# Side-chain replacements in a nanobody against a DUF2384 protein

The target was a DUF2384 domain-containing protein from Gammaproteobacteria, and the sequence shown may be one domain of it.

Target sequence: MKRVEKTEHKNISLNFPKLEKCCEELLNEDEKAYLFPILVDWTGSDVNAALWLKSETISAFGGQTGLEVCRSHNSENFVHYIQHIEIGGFA

Starting nanobody (VHH): EVQLVESGGRLVRTGGSLRLSCAASGYTGILYPVGWFRQAPGKEREVVAAIDFPSKSTWYADSVKGRFTISRDNAKNTVYLQMNSLKPEDTAVYYCARPKDIGVTGLRPEDYDYWGQGTQVTVSS

Here is the predicted structure of the unmutated complex.
């Protein structure tokens, strides 16, 4: 029984309906739990985070958007990319 | 669609201080690394300071190190350049700029894709 996770009122899919909608079967629950709070913190809102995923191209992925990367079965690499930025990947 | 607007430039005396602001419009305006550049009359645009995203490191040109401080306020979609101990050679039009990608920060003007229109700073004797 995962009582700690179930009592956390910060359930990711309930708190971020726009992100949940755009990332339906593209991300597993662990990926969503990691990515969604970060993207909302970056962009200021659930709506803006979803817009970023749909619209902003990423040079590291050949000009794909984050959503396009996840659709191409590459969500693990997308998570690594976000992790790199969050940790502060210096040259 | 991304627009950057500099403000705060004015005439000040040597030794004075100014704070410049770079306000971004659009939903992800300051999500990205930001560089402050300046261009004095007859000179090429040069980088003054830069801040990466999410605010992990800053970079300063030797000519301003210790006098200028770059900072970011995400809630206001604004990056600041605090300029202290100003000198006549700091006289220039100051620009903020950002790349289109949130990845590794460049320090040359060609590494940046979106530019503000500039704000004039004049430091008198």

The site combined helical target residues, including W42, N48, L51, W52 and I85, with loop residues such as E56, S59 and F90. In the starting design, the binder's first hypervariable loop, CDR1, lay against target W42 and the stretch from N48 to E56. CDR2 met target W42, I85 and F90, while CDR3 reached target W42, S59 and I85.

All structures and binding outcomes here were computed, and none was measured. Residues are numbered sequentially along each chain, without an antibody numbering scheme. Each variant was made from, and compared with, the best design so far, called the incumbent.

## Y32→R and D101→E

Replacing Y32 in CDR1 with arginine and D101 in CDR3 with glutamate left predicted binding about the same. Binder Y32 had hydrogen-bonded to target W52 and E56, whereas R32 formed a salt bridge with E56. The longer E101 still touched target S59 but lost the aspartate's hydrogen bonds to it. The new charge pair may have offset the lost bonds. The starting design remained the incumbent.

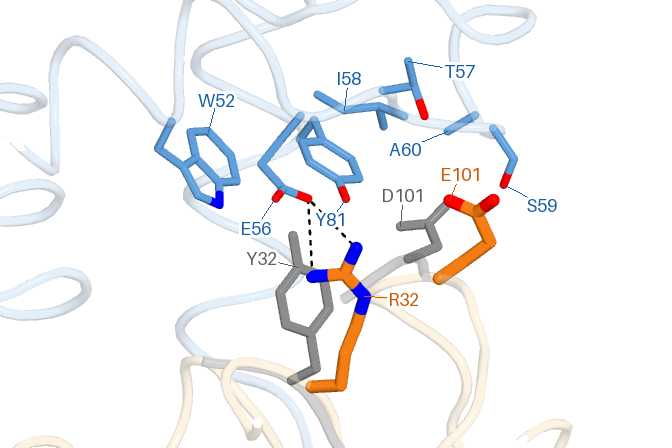
Y32→R and D101→E near target W52, E56 and S59, with old side chains in gray, new ones in orange and target residues in blue. Here and below, any dashes link polar atoms that lie close in one sampled model; a bond that most other predictions lack is treated as absent in the text.

## Y27→K and K100→F

Y27→K in CDR1 with K100→F in CDR3 was predicted to weaken binding. Binder Y27 had rested against target N48, L51, W52 and E56 and hydrogen-bonded to E56, while K100 had only grazed target T57. The variant could not be placed reliably, so its contacts were unknown. Losing the tyrosine's broad surface was a plausible cause, but the two replacements were not separated.

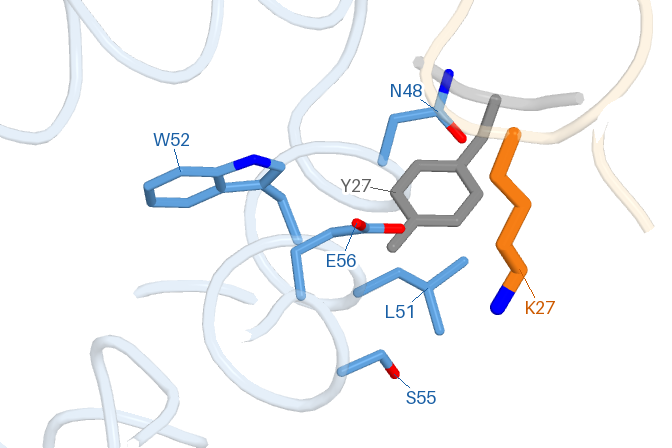
Y27→K, with the variant laid onto the earlier design's pose beside target N48, L51, W52 and E56.

## F53→I and K56→R

Two CDR2 replacements, F53→I and K56→R, brought a large predicted gain, and both were carried forward. Binder F53 had lain against target W42, but I53 made no consistent contact, and neither did lysine or arginine at position 56. Elsewhere, binder S55 gained contact with target G88, and binder I102 shifted from target W42 to W52. Removing the bulky ring may have let the loops settle differently, although the direct contacts did not explain so large a gain.

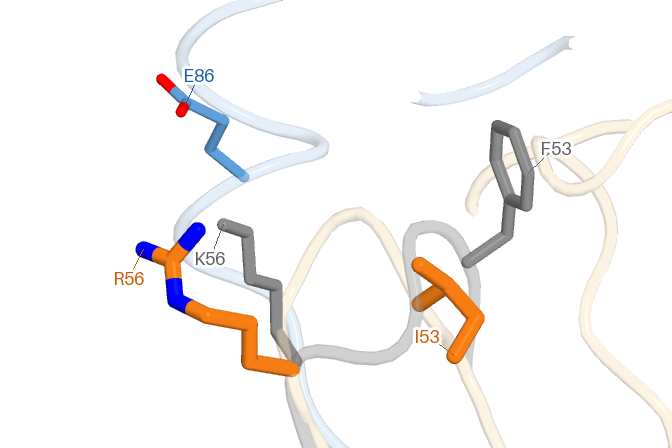
F53→I and K56→R near target E86, with the old binder laid onto the new pose.

## S55→N

With S55→N in CDR2, the nanobody was predicted to bind more weakly. The serine had sat against target G88, whereas the asparagine hydrogen-bonded to the backbone of target E86. Binder I53 gained contact with target W42, but binder L31 left target T43 and W52, and binder S57 left target F90. The new hydrogen bond apparently did not repay the packing lost elsewhere, and serine stayed.

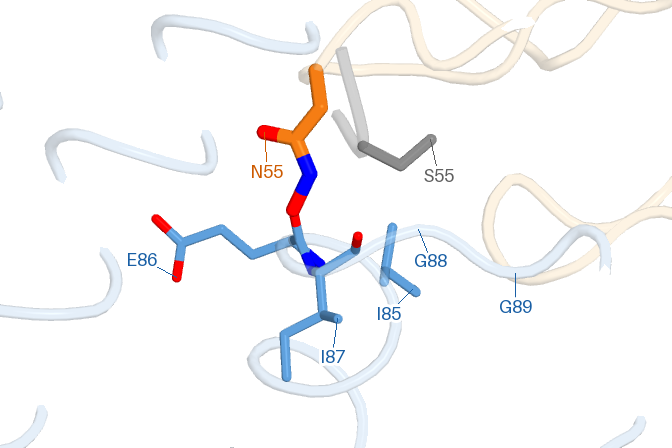
S55→N beside target I85, E86 and G88.

## I30→F and Y32→L

The CDR1 pair I30→F and Y32→L was predicted to strengthen binding, giving a new incumbent. Binder I30 had touched target W42 and shared a backbone hydrogen bond with it; F30 instead lay against target T43, N48 and W52. L32 gave up the tyrosine's hydrogen bonds to target W52 and E56 and found no regular partner.

In the binder's framework, R72 and N74 gained hydrogen bonds to the backbones of target W42 and D41, respectively. An aromatic ring is a good neighbor for tryptophan, but the benefit could have come from either replacement or from the accompanying shifts.

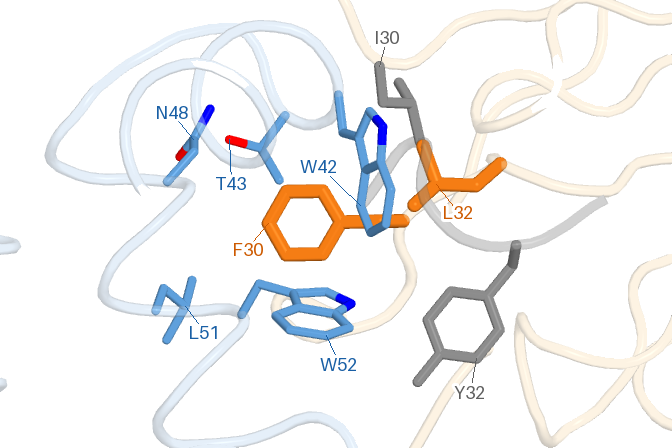
I30→F and Y32→L near target W42, T43, N48 and W52, with the old binder laid onto the new pose.

## S55→L and G106→Y

A large predicted loss followed S55→L in CDR2 and G106→Y in CDR3. L55 lost the serine's contact with target G88 and only brushed I85 and I87. Y106 pressed against target F90, which the glycine had scarcely reached, but binder T105 lost that ring and binder I102 lost target I85. Added bulk at either position may have displaced useful contacts. Neither replacement was kept.

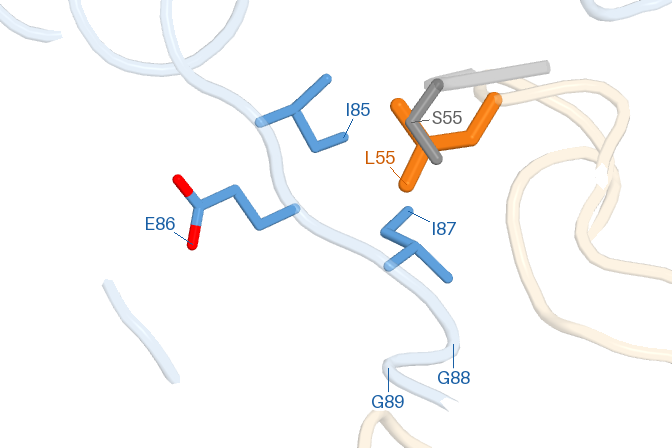
S55→L beside target I85, I87 and G88.

## I53→F

Restoring phenylalanine through I53→F was predicted to weaken binding greatly. Binder I53 had only skimmed target W42, and F53 made fuller contact. Binder D52 and T105 also gained hydrogen bonds to the backbone of target G89, while binder S55 lost target G88.

This single replacement showed that isoleucine was favored over phenylalanine in this setting, and suggested that F53→I had contributed to the earlier gain. In both comparisons, the smaller residue went with contact between binder S55 and target G88, so the ring may have disturbed the seating of CDR2.

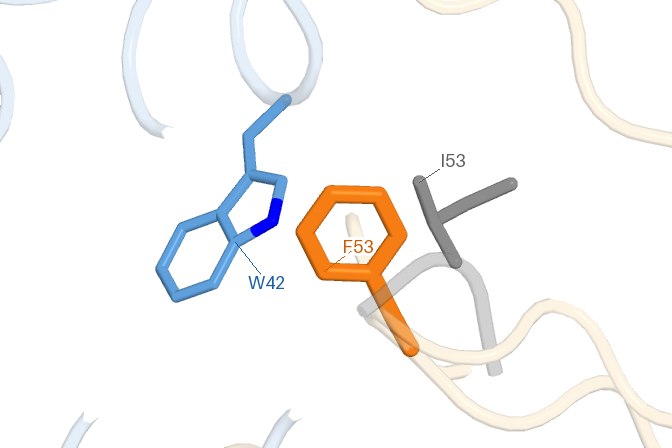
I53→F next to target W42.

## Y27→M and I53→L

The variant carrying Y27→M in CDR1 and I53→L in CDR2 was predicted to bind far more weakly. In the incumbent, Y27 leaned on target L51 and I53 lay at the edge of target W42. No dependable pose emerged for the variant. Both new side chains were hydrophobic, which suggested that shape mattered at one or both positions.

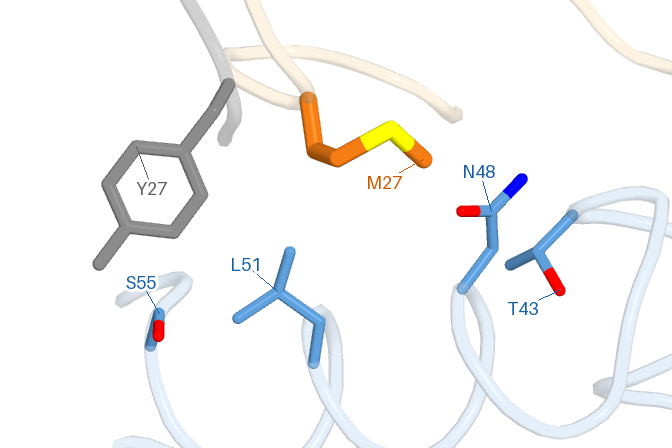
Y27→M near target T43, N48, L51 and S55.

## Y27→F and F30→G

Combining Y27→F and F30→G in CDR1 produced a large predicted loss. Glycine, having no side chain, kept none of the packing that F30 had made with target T43, N48 and W52. F27 lost the tyrosine's contact with target L51 and only grazed E56, while the backbone of binder T28 gained a hydrogen bond to that glutamate. Removing the ring at position 30 was the likelier cause, though it was not tested alone.

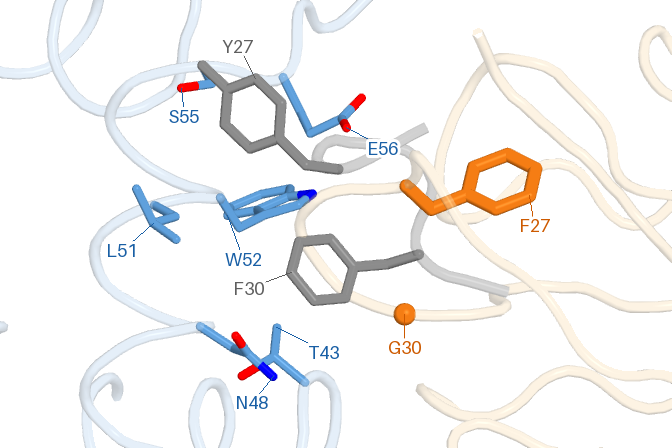
Y27→F and F30→G among target T43, N48, L51, W52 and E56.

## R98→K

R98→K in CDR3 was predicted to weaken binding sharply, despite preserving the positive charge. Neither side chain held a consistent target contact at this stage. Elsewhere, binder P54 lost target W42 and I85, binder F30 traded target N48 for W42, and binder Y27 gained a hydrogen bond to target E56. Arginine may have supported the arrangement of the loops in a way that lysine could not.

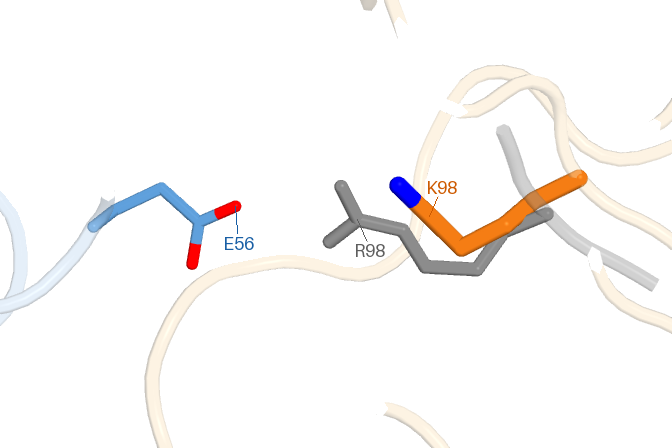
R98→K near target E56.

## L32→Y and S57→Q

Pairing L32→Y in CDR1 with S57→Q in CDR2 gave a predicted loss. Unlike the leucine, Y32 hydrogen-bonded to target W52 and E56. Binder S57 had fitted against target F90, whereas the longer Q57 made only glancing contact with target G88, G89 and F90. The restored hydrogen bonds did not carry the pair, perhaps because glutamine suited that loop poorly.

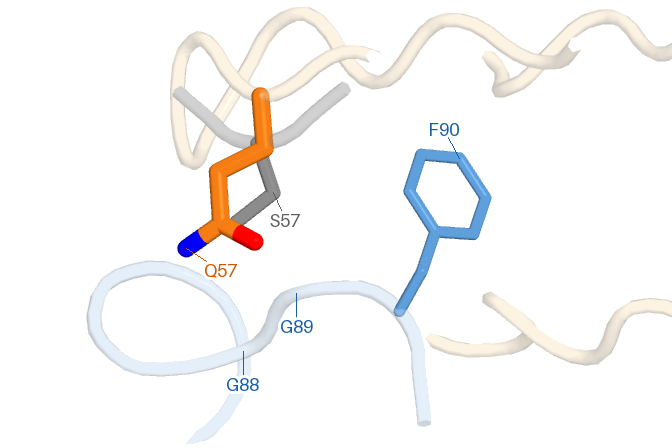
S57→Q beside target G88, G89 and F90.

## F30→W and P54→R

Predicted binding fell steeply with F30→W in CDR1 and P54→R in CDR2. W30 kept the phenylalanine's partners, target T43, N48 and W52. Binder P54 had nestled against target W42 and I85, but R54 only brushed these and nearby residues, and binder N74 lost its hydrogen bond to target D41. The contacts pointed toward position 54, where a flexible, charged chain replaced a compact nonpolar ring, without clearing the tryptophan.

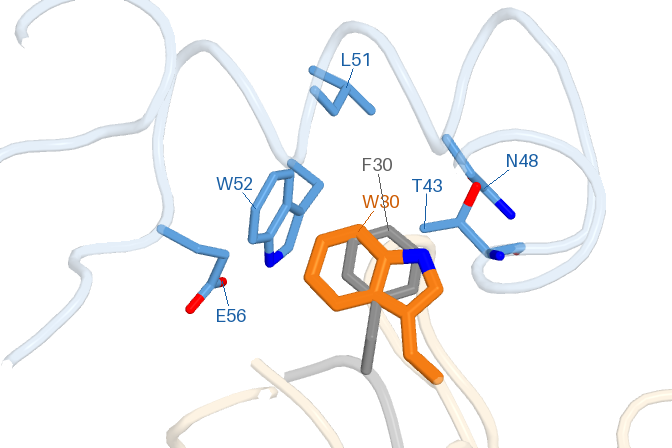
F30→W against target T43, N48 and W52.

## T28→A and R98→L

T28→A in CDR1 together with R98→L in CDR3 was predicted to weaken binding. A28 settled against target L51 and E56, whereas the threonine had only grazed target S55 and E56. L98, like the arginine, had no regular target partner, and a hydrogen bond to the backbone of target W42 passed from binder R72 to N74. These contacts did not explain the loss, though it was consistent with a supporting role for R98.

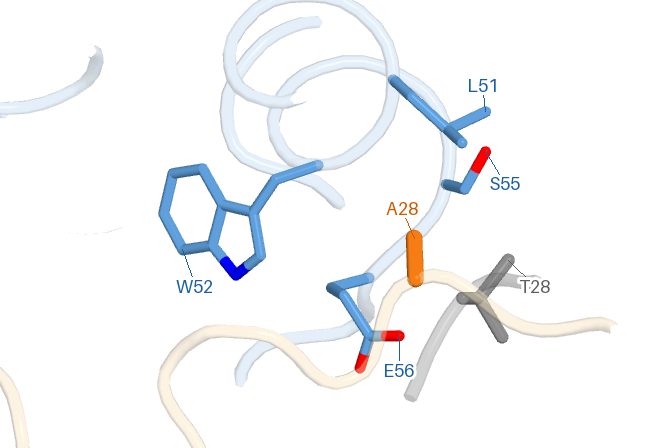
T28→A near target L51, S55 and E56.

## P33→N

With P33→N in CDR1, the nanobody was predicted to bind more tightly, and this variant became the incumbent. The proline had made no consistent target contact, and the asparagine only just reached target F90. However, binder F30 added contact with target L51, and binder D101 with target I58. Because proline restricts the backbone, replacing it may have let the neighboring residues fit better.

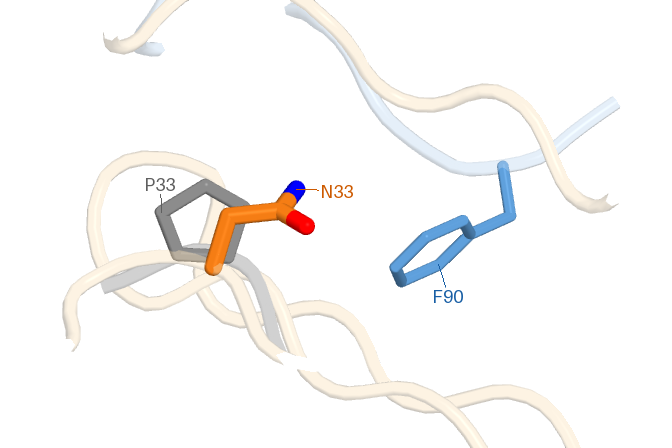
P33→N near target F90.

## D52→L

D52→L in CDR2 yielded a predicted gain and was carried forward. The aspartate had touched target F90, and the leucine covered both G89 and F90. A nonpolar side chain probably suited the ring better than a carboxylate, which is costly to remove from water. In the binder's CDR3, the G103 backbone gained a hydrogen bond to target Y81, and T105 bonded to the backbone of target A91, although some packing on target S59 and G89 was lost.

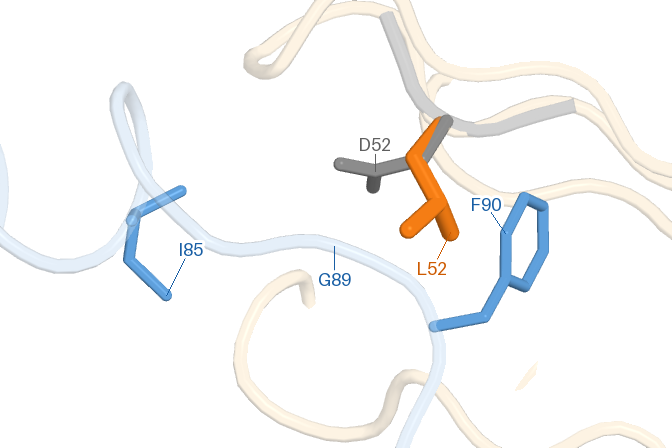
D52→L beside target I85, G89 and F90.

## G103→M

The CDR3 replacement G103→M was predicted to weaken binding. Methionine lay against target Y81, H84 and I85, but the glycine's backbone hydrogen bond to Y81 disappeared. Binder I53 also lost contact with target W42, as did binder T105 with target F90. Glycine may have allowed a close approach or backbone shape worth more than the added surface, and it was retained.

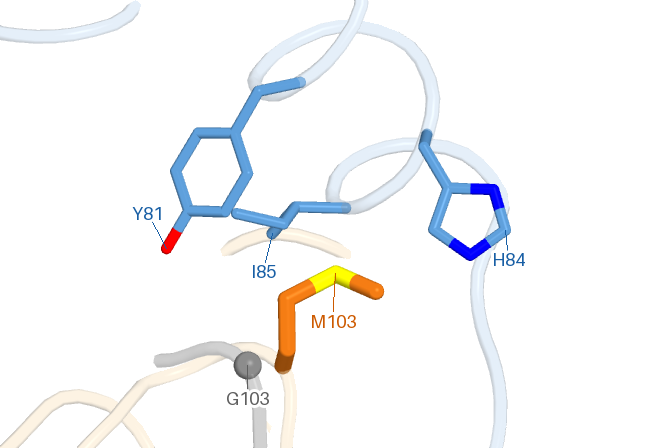
G103→M against target Y81, H84 and I85.

## S57→T and T105→D

S57→T in CDR2 and T105→D in CDR3 together caused a large predicted loss. Both original residues had touched target F90, and T105 had hydrogen-bonded to the backbones of target G89 and A91. The variant's pose was too uncertain to interpret. Aspartate lacks threonine's hydroxyl donor and might have been repelled by the target's terminal carboxylate, but crowding by T57 could also have contributed.

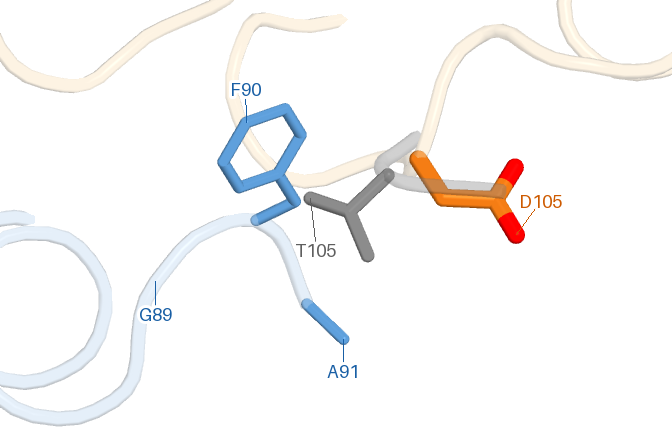
T105→D near target G89, F90 and A91.

## The resulting design

The best design overall was the incumbent established by D52→L, which was predicted to bind far more tightly than the start. It carried I30→F, Y32→L, P33→N, D52→L, F53→I and K56→R.

Final sequence: EVQLVESGGRLVRTGGSLRLSCAASGYTGFLLNVGWFRQAPGKEREVVAAILIPSRSTWYADSVKGRFTISRDNAKNTVYLQMNSLKPEDTAVYYCARPKDIGVTGLRPEDYDYWGQGTQVTVSS

Its confidently modelled interface included contacts that were absent when some positions were first varied. Binder L32 lay against target W42 and W52, binder R56 formed a salt bridge with target D41, and binder R98 formed another with target E56.

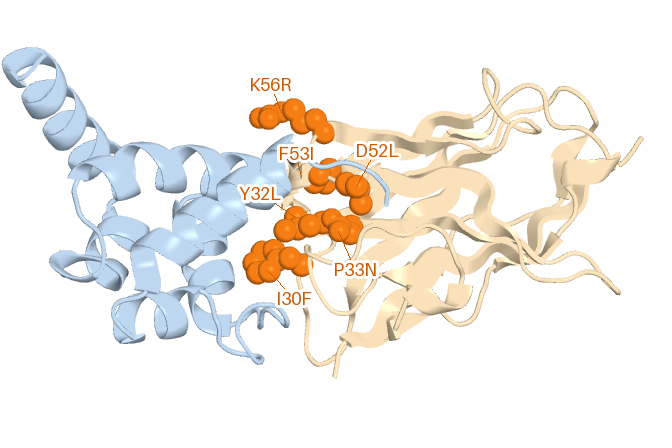
The whole final complex, with the target in pale blue, the binder in pale orange and side chains that differ from the start as orange spheres.

## What this target wants from a binder

The predictions favored well-fitted nonpolar side chains over the target's helices. Binder F30 supplied an aromatic ring against target T43, N48, L51 and W52, while the aliphatic binder residues L32, I53, P54 and I102 gathered around target W42. Target F90 formed a second focus, surrounded by binder A50, L52, S57, W59, T105 and L107, with leucine preferred to aspartate at position 52.

Around that packing, the favored design placed polar partners: binder R56 and R98 at target D41 and E56, and binder D101 at target S59. Binder R72, N74 and T105 hydrogen-bonded to the target's backbone, and binder G103 offered its own backbone to target Y81.

Single replacements argued against phenylalanine at binder position 53, asparagine at 55, lysine at 98 and methionine at 103. Paired replacements suggested, less firmly, keeping binder Y27, F30, P54, S57 and T105. Above all, the predictions favored leaving small residues at binder positions 55 and 103, where larger side chains gained local contacts but lost others across the interface.